Scientist: A loop tyrosine, next to a proline and surrounded by acidic residues, marks this site on an Immunity protein 30 domain-containing protein from Bacillales.

The target sequence is MDLSDMLNSIQLSQNSNAVMELVRLNEKTKEWGLILTPDDAKTLVVSRNKVLRDHARVELSIGVLKELIEVFSTSPYMDQEHYVDTLNELQEIFYYLRNETEDKFSDAKLIQLMNEFYNGSCAGSIELLRSKMEELAENFRRNIALPNSLFKGDD

The starting nanobody, numbered sequentially rather than by an antibody scheme, is QVQLQESGGGLVQAGDSLRLSCAASGRTSSVFFMGWFRQAPGKEREFVAGIKVSGVITHYADFVKGRFTISRDNVKNTVYLQMNSLKPEDTAVYYCAANESDRISGRLYTNVYWGQGTQVTVSS

The predicted pose of the binder on its target:
């Protein structure tokens, strides 16, 4: 077994574990009417791997995807019919925002910020959320004041 | 394009009830969520209550605490907000919102439509 085969085997094992971890989240999300089938979870993992490649990232943990699910599943705007599609869009927005803010903020703070706008002024619109995060990225590049929520809860 | 028309606002005394209505018209077949927001003078618009069209799942802001109930008539594409035990701090313009999803070249787009608002004033 060469190094390439060993690395591929590690990646395949991690994907199987990731699917199982996501499906286990149904235990908590089902009270909000949100269920991932194994095929849904596989779609999310595949999309995650693409988003990471597109943003030149390597991450072994699915912690970001799990936290996006946990944080957004309680949203009044999250609908079962569009659940997977919305989560895929949130992954794209998250890694865009993390890259544009140059890893200055923790993943948890960025996810919380996204959720606050999603449930607030964006009113569940992915298009408005994307636009707001682009505005925040522009403000970061110009050294203009960022939302206070990025600095709260730094205990 | 979705159009929203609110009605049912007015001036009432603390402890009274009101029922707000929001009728949706236009291209409503892709609306998946309808809800109510409110904005008091000098404050930001805040979520009050919402209902998902595809199910019976309802969501309420914490300050509602069982005083308000949202419901929907799918045939009329109308949502209602029953507001009981009104307090002066409930005074605000109440806005109806509707969310629709559309797919353009396989990509999900979510649009939000707003009504013009209806004034609710609760005197002590």
């Amino acid at each position: 077994m060469d190094l390439s085969d060993m690395l591929n085997s590690i990646q395949l094992s991690q994907n199987s574990n990731a699917v199982m971890e996501l499906v286990r989240l149904n235990e908590k999300t089902k009270e909000w009417g949100l269920i991932l089938t194994p095929d849904d979870a596989k779609t999310l993992v595949v999309s995650r791997n693409k988003v990471l490649r597109d943003h030149a990232r390597v991450e072994l943990s699915i912690g970001v995807l799990k936290e996006l699910i946990e944080v957004f599943s309680t949203s009044p705007y999250m609908d079962q019919e569009h659940y997977v599609d919305t989560l895929n869009e949130l992954q794209e927005i998250f890694y865009y925002l993390r890259n544009e803010t140059e890893d200055k903020f923790s993943d948890a703070k960025l996810i919380q910020l996204m959720n606050e706008f999603y449930n607030g002024s964006c009113a569940g619109s992915i298009e408005l959320l994307r636009s707001k995060m682009e505005e925040l990225a522009e403000n970061f590049r110009r050294n203009i004041a960022l939302p206070n929520s990025l600095f709260k809860g730094d205990d | 394009q979705v159009q929203l028309q609110e009605s049912g606002g007015g001036l009432v005394q603390a402890g009274d009830s009101l029922r707000l209505s929001c009728a949706a018209s236009g291209r409503t077949s892709s609306v998946f969520f309808m809800g109510w927001f409110r904005q008091a003078p000098g404050k930001e618009r805040e979520f009050v209550a919402g209902i998902k069209v595809s199910g019976v799942i309802t969501h309420y802001a914490d300050f509602v605490k069982g005083r308000f109930t949202i419901s929907r008539d799918n045939v009329k594409n109308t949502v209602y907000l029953q507001m009981n035990s009104l307090k002066p701090e409930d005074t605000a313009v109440y806005y109806c919102a509707a969310n629709e999803s559309d797919r353009i070249s396989g990509r999900l787009y979510t649009n939000v439509y707003w009504g013009q608002g209806t004034q609710v004033t609760v005197s002590s």

Colleague: All structures and binding effects here are computed, with none tested experimentally. Each variant is compared with the parent sequence, the best design so far.

Scientist: Which binds more tightly, the starting nanobody or S101I+R103K in CDR3?

Colleague: The variant, by a large predicted margin, so it becomes the parent sequence. Ile101 replaces serine against the target's His82, plausibly offering more nonpolar surface. Lys103 keeps arginine's salt bridge to target Asp85 and also packs against it. The binder's Arg107 and Leu108 gain contacts with target Glu92 and Glu89, respectively. Neither mutation can take sole credit.

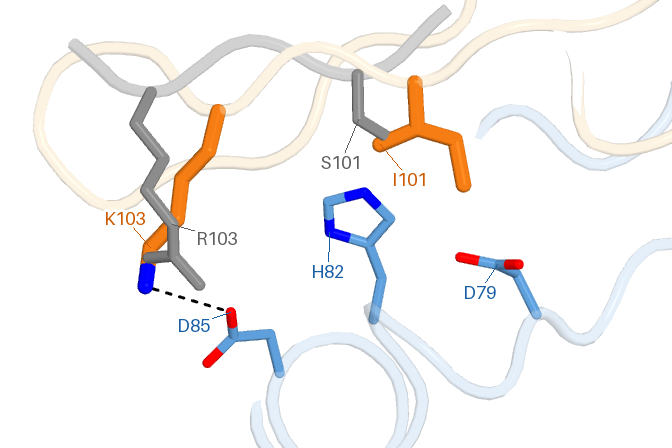
S101I+R103K near Asp79, His82 and Asp85, with old side chains gray, new ones orange and target residues blue. These views use one predicted model apiece and draw its polar contacts as dashes; the description keeps to bonds found in a majority of the models.

Scientist: If the parent sequence acquires T110S in CDR3, which way does binding move?

Colleague: Sharply downward in the prediction. Serine still touches the target's Ser125 but loses threonine's hydrogen bonds with Gly124 and Glu127, and the binder's Arg107 loses its salt bridges. Threonine's methyl group may steady the loop.

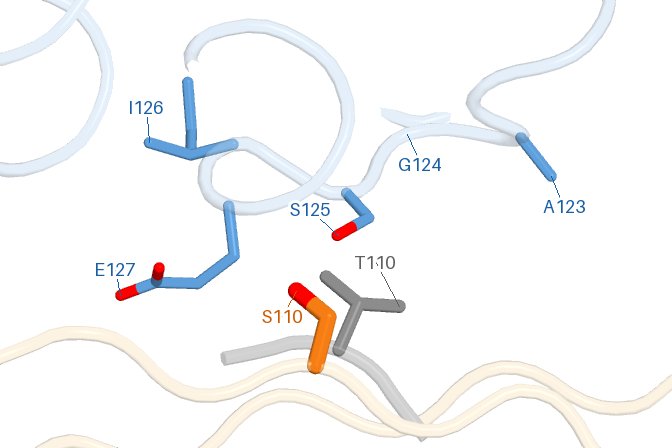
T110S beside target Gly124, Ser125 and Glu127.

Scientist: How does I101N+Y109R, also in CDR3, alter recognition?

Colleague: Predicted recognition worsens. The new residues still meet the target's His82 and Glu127, respectively, but Arg109 forms no salt bridge, and the binder's Leu108 loses target Glu89. Either mutation could be responsible.

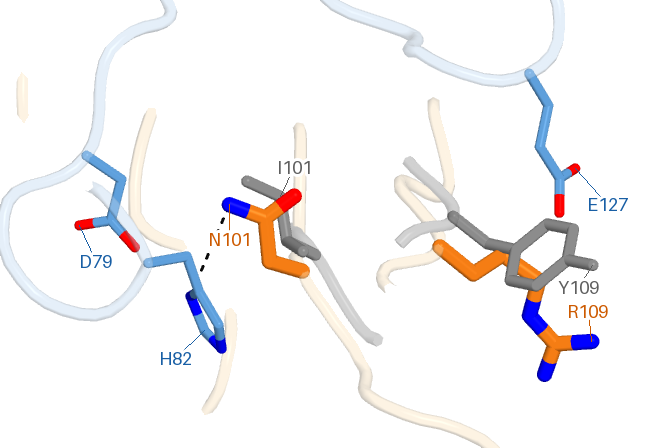
I101N+Y109R with target Asp79, His82 and Glu127.

Scientist: Is F33I in CDR1 expected to enhance or reduce affinity?

Colleague: It is expected to reduce it greatly. Phe33 rests on the target's Pro76 and Tyr77, whereas the variant has no reliable binding pose. Isoleucine is hydrophobic too, but branching next to the backbone may fit poorly here.

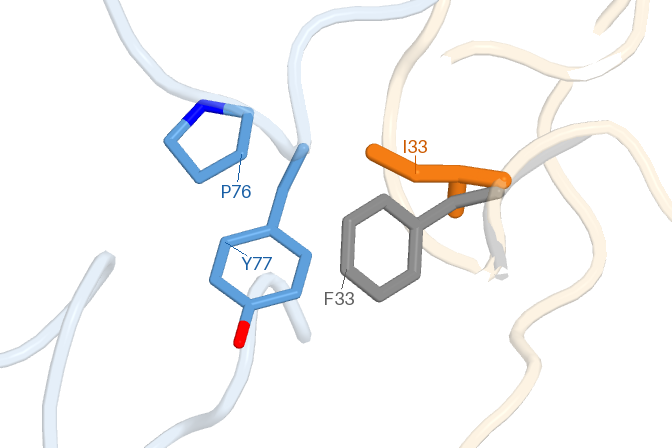
F33I overlaid on the parent's pose, beside target Pro76 and Tyr77.

Scientist: Would switching to F33L+S54K+G55Q, across CDR1 and CDR2, improve our binder?

Colleague: Yes, it is a predicted improvement and the new parent sequence. Leu33, branching farther out than isoleucine, preserves the packing on target Pro76 and Tyr77. Positions 54 and 55 previously lack steady contacts; now Lys54 pairs with the target's Glu81, while Gln55 grazes Gly33 and Gln80. The salt bridge may help, though its share is unknown. Meanwhile, the binder's Asn99 loosens from target Tyr77 and Ala123.

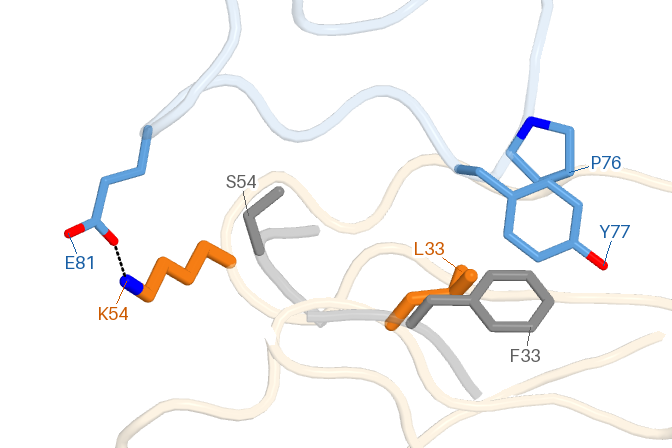
F33L+S54K with target Pro76, Tyr77 and Glu81.

Scientist: Between that parent sequence and N99F in CDR3, which binds more tightly?

Colleague: N99F is predicted to, and it is carried forward. Where asparagine only brushes the target's Tyr77 and Ala123, phenylalanine packs against Tyr77, probably giving that ring a better nonpolar partner. The binder's Arg107 also gains a salt bridge to target Glu89.

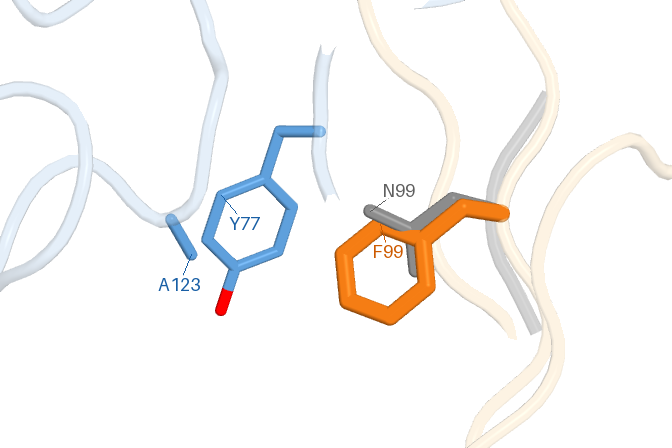
N99F beside target Tyr77 and Ala123.

Scientist: Suppose we add Y109K in CDR3. Where does binding go?

Colleague: Far down in the prediction, with no dependable pose. Tyr109 lies against the target's Glu127. Lysine might seem a natural partner for glutamate, but the ring's broad surface apparently matters more than opposite charge.

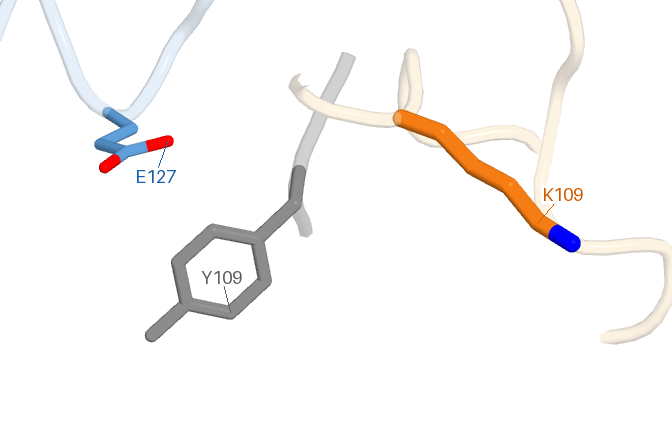
Y109K overlaid on the parent's pose, beside target Glu127.

Scientist: What does K52T+H59I+L108R, spanning CDR2 and CDR3, do to recognition?

Colleague: Modelled recognition becomes much worse, and no convincing pose emerges. In the parent sequence, Lys52 hydrogen-bonds to the target backbone at Ser75 and Met78. His59 bonds to the backbone at Thr74 and packs on Trp32 and Pro76. Leu108 lies across target His82, Asp85, Thr86 and Glu89. Threonine lacks lysine's reach, isoleucine's side chain cannot hydrogen-bond, and arginine adds bulk and charge, so any could contribute.

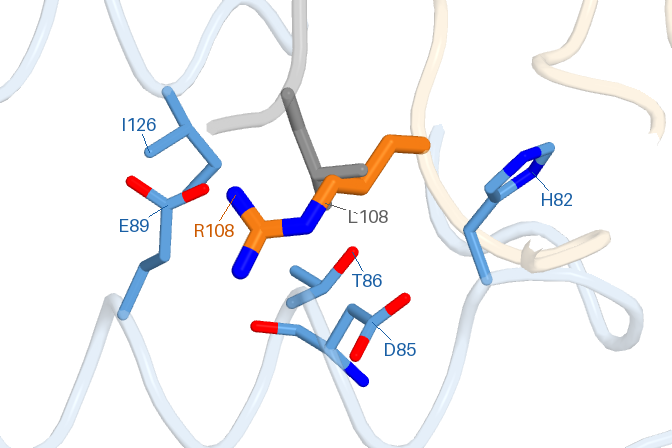
L108R overlaid on the parent's pose, near target His82, Asp85, Thr86 and Glu89.

Scientist: Should G106A in CDR3 raise or lower affinity?

Colleague: Neither is expected, so Gly106 stays. Both residues merely skim the target's Glu89, suggesting that the added methyl has little to press against.

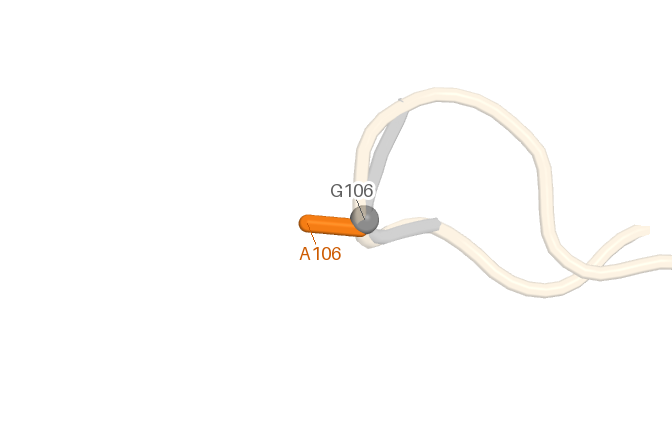
G106A, with no target residue close enough to draw.

Scientist: Would taking Q55T in CDR2 be an improvement?

Colleague: No, it is predicted to be a lateral move, and Gln55 remains. Glutamine only grazes the target's Gly33 and Gln80, while threonine makes no lasting contact, so there seems little to lose.

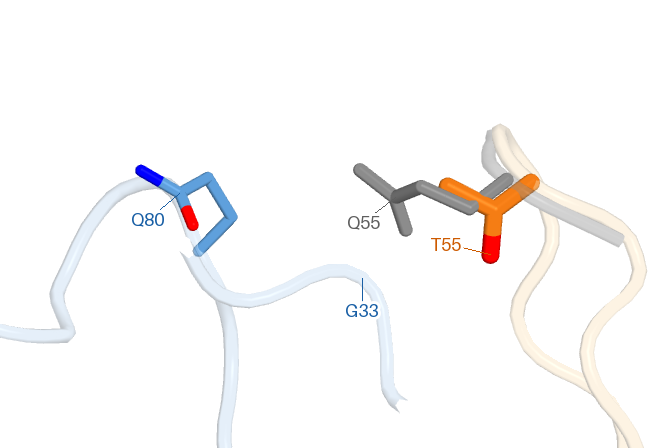
Q55T near target Gly33 and Gln80.

Scientist: Which is the tighter binder, the parent sequence or L33F+F99L+I101L?

Colleague: The parent sequence, by a wide predicted margin. Phe33 touches the target's Pro76 but loses Tyr77, Leu99 still meets Tyr77, and Leu101 adds Asp79 to its His82 contact. The binder's Arg107 loses both salt bridges. Since earlier parents accommodate Phe33, the combined shapes may be the trouble, even though all three remain hydrophobic.

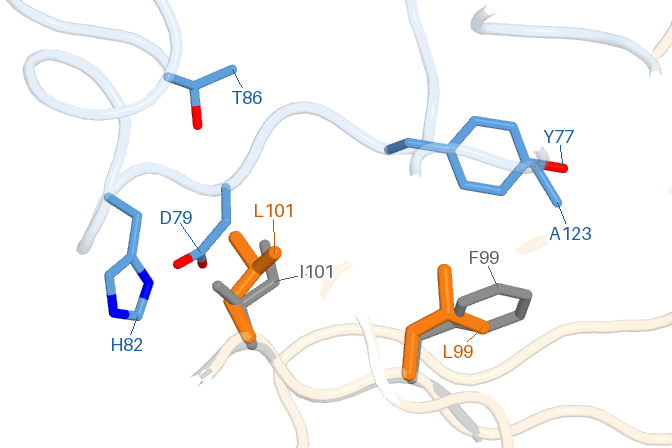
F99L+I101L near target Tyr77, Asp79 and His82.

Scientist: With L33D+K52R+R107L, one in each CDR, which way would binding shift?

Colleague: Steeply downward, the prediction says, leaving no trustworthy pose. Asp33 would put charge against the target's Pro76 and Tyr77. Arg52 may not reproduce lysine's bonds to the target backbone, and Leu107 cannot form arginine's salt bridges with Glu89 and Glu92. Their separate costs are unknown.

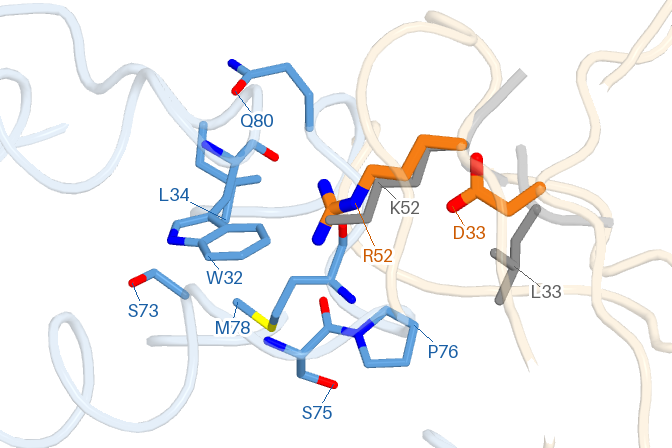
L33D+K52R overlaid on the parent's pose, near target Trp32, Ser75, Pro76 and Met78.

Scientist: How does recognition respond to L108F+Y109T in CDR3?

Colleague: It is predicted to worsen. Phe108 retains the target's His82, Asp85 and Thr86 but loses Glu89, and the smaller Thr109 loses tyrosine's contact with Glu127. The binder's Arg107 salt bridges also disappear, perhaps because the loop sits differently.

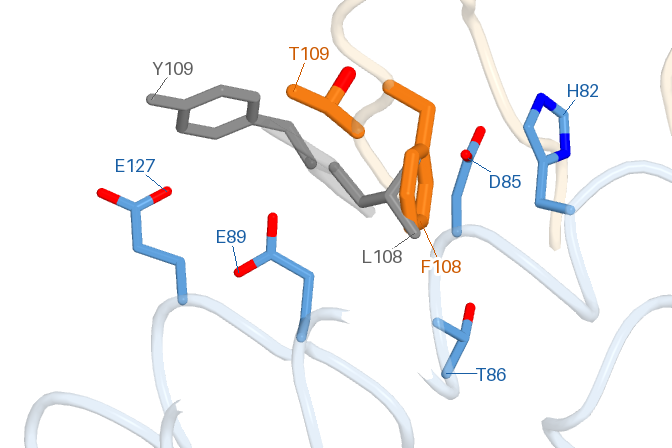
L108F+Y109T with target His82, Asp85, Thr86, Glu89 and Glu127.

Scientist: Is K54R in CDR2 likely to strengthen or weaken binding?

Colleague: It is expected to do neither, so Lys54 is kept. Arginine retains the salt bridge to the target's Glu81 and adds one to Asp79. The contacts don't explain why that brings no gain.

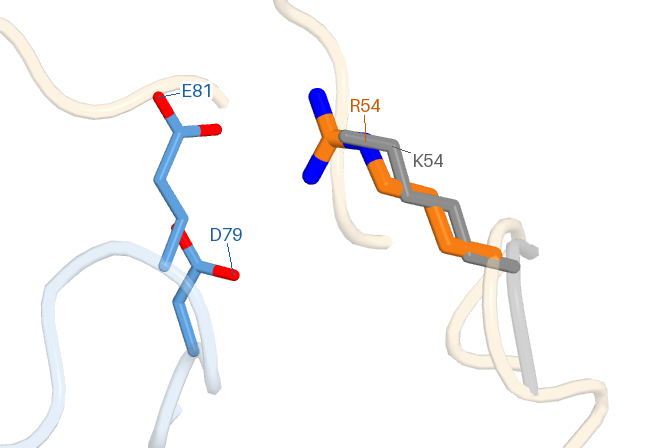
K54R beside target Asp79 and Glu81.

Scientist: Would F32V+I57V+L108F, again touching each CDR, give us a better binder?

Colleague: No, it is a large predicted setback. Val32 keeps the target's Asp79 but loses Tyr77, while Val57 still meets Trp32. Phe108 trades target His82 for Ile126 and loses the backbone hydrogen bond to Glu89. The binder's Arg107 loses its salt bridges in both Phe108 variants, which casts suspicion on the bulkier ring without isolating it.

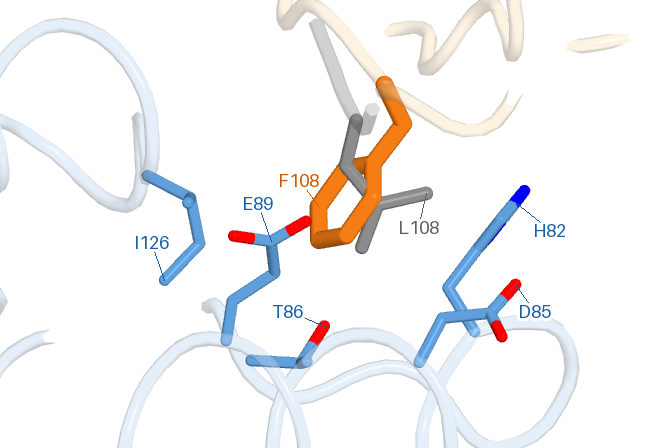
L108F among target His82, Asp85, Thr86, Glu89 and Ile126.

Scientist: How does T58P in CDR2 compare with the parent sequence?

Colleague: Their predicted binding is about equal, and Thr58 stays. Either residue makes only glancing contact with the target's Trp32, and the backbone appears to tolerate proline.

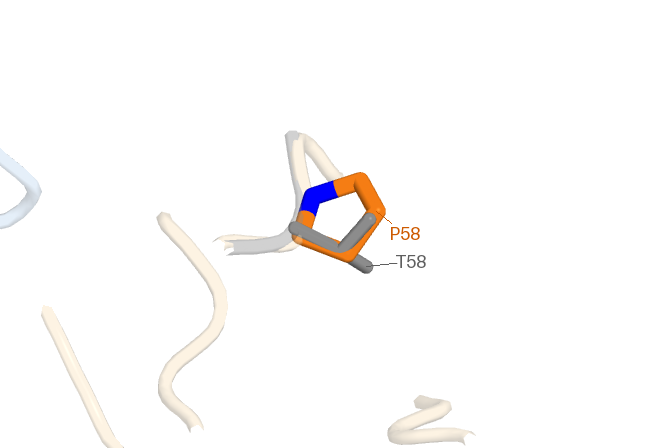
T58P, with no target residue near enough to show.

Scientist: So which design is best overall?

Colleague: The one carrying F33L+S54K+G55Q+N99F+S101I+R103K, predicted to bind far better than the start, with a confidently modelled interface.

Its sequence is QVQLQESGGGLVQAGDSLRLSCAASGRTSSVFLMGWFRQAPGKEREFVAGIKVKQVITHYADFVKGRFTISRDNVKNTVYLQMNSLKPEDTAVYYCAAFEIDKISGRLYTNVYWGQGTQVTVSS

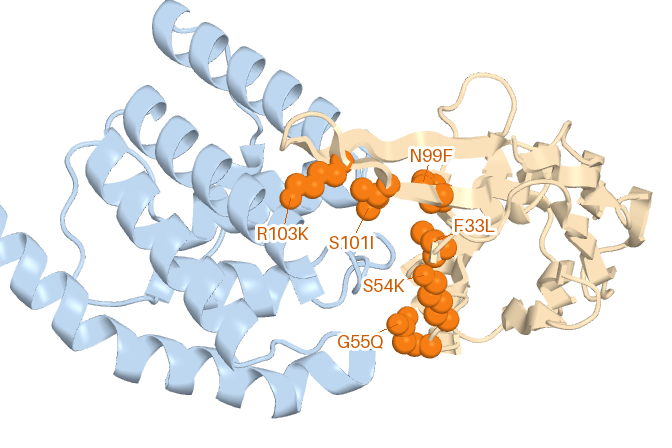
The final complex, with the target pale blue, the binder pale orange and side chains that differ from the start as orange spheres.

Scientist: What does this target want from a binder?

Colleague: The predictions favor hydrophobic cover for the target's Pro76 and Tyr77, supplied by the binder's Phe32, Leu33 and Phe99 with framework Phe37 and Phe47. Lys52 and His59 offer hydrogen bonds to that loop's backbone, while Ile57 and His59 pack on target Trp32. In CDR3, the favored arrangement puts Ile101 on target His82, Leu108 across His82 and the Asp85 to Glu89 stretch, Tyr109 on Glu127 and Thr110 on Ser125. Positive side chains at binder positions 54, 103 and 107 meet the target's Glu81, Asp85 and the Glu89 and Glu92 pair, respectively.

Binder positions 55, 58 and 106 tolerate the substitutions tried. The predictions argue against isoleucine at 33, lysine at 109 and serine at 110, and less directly against bulkier residues at 108. Even on this acidic surface, they favor keeping well-fitted packing over trading it for positive charge.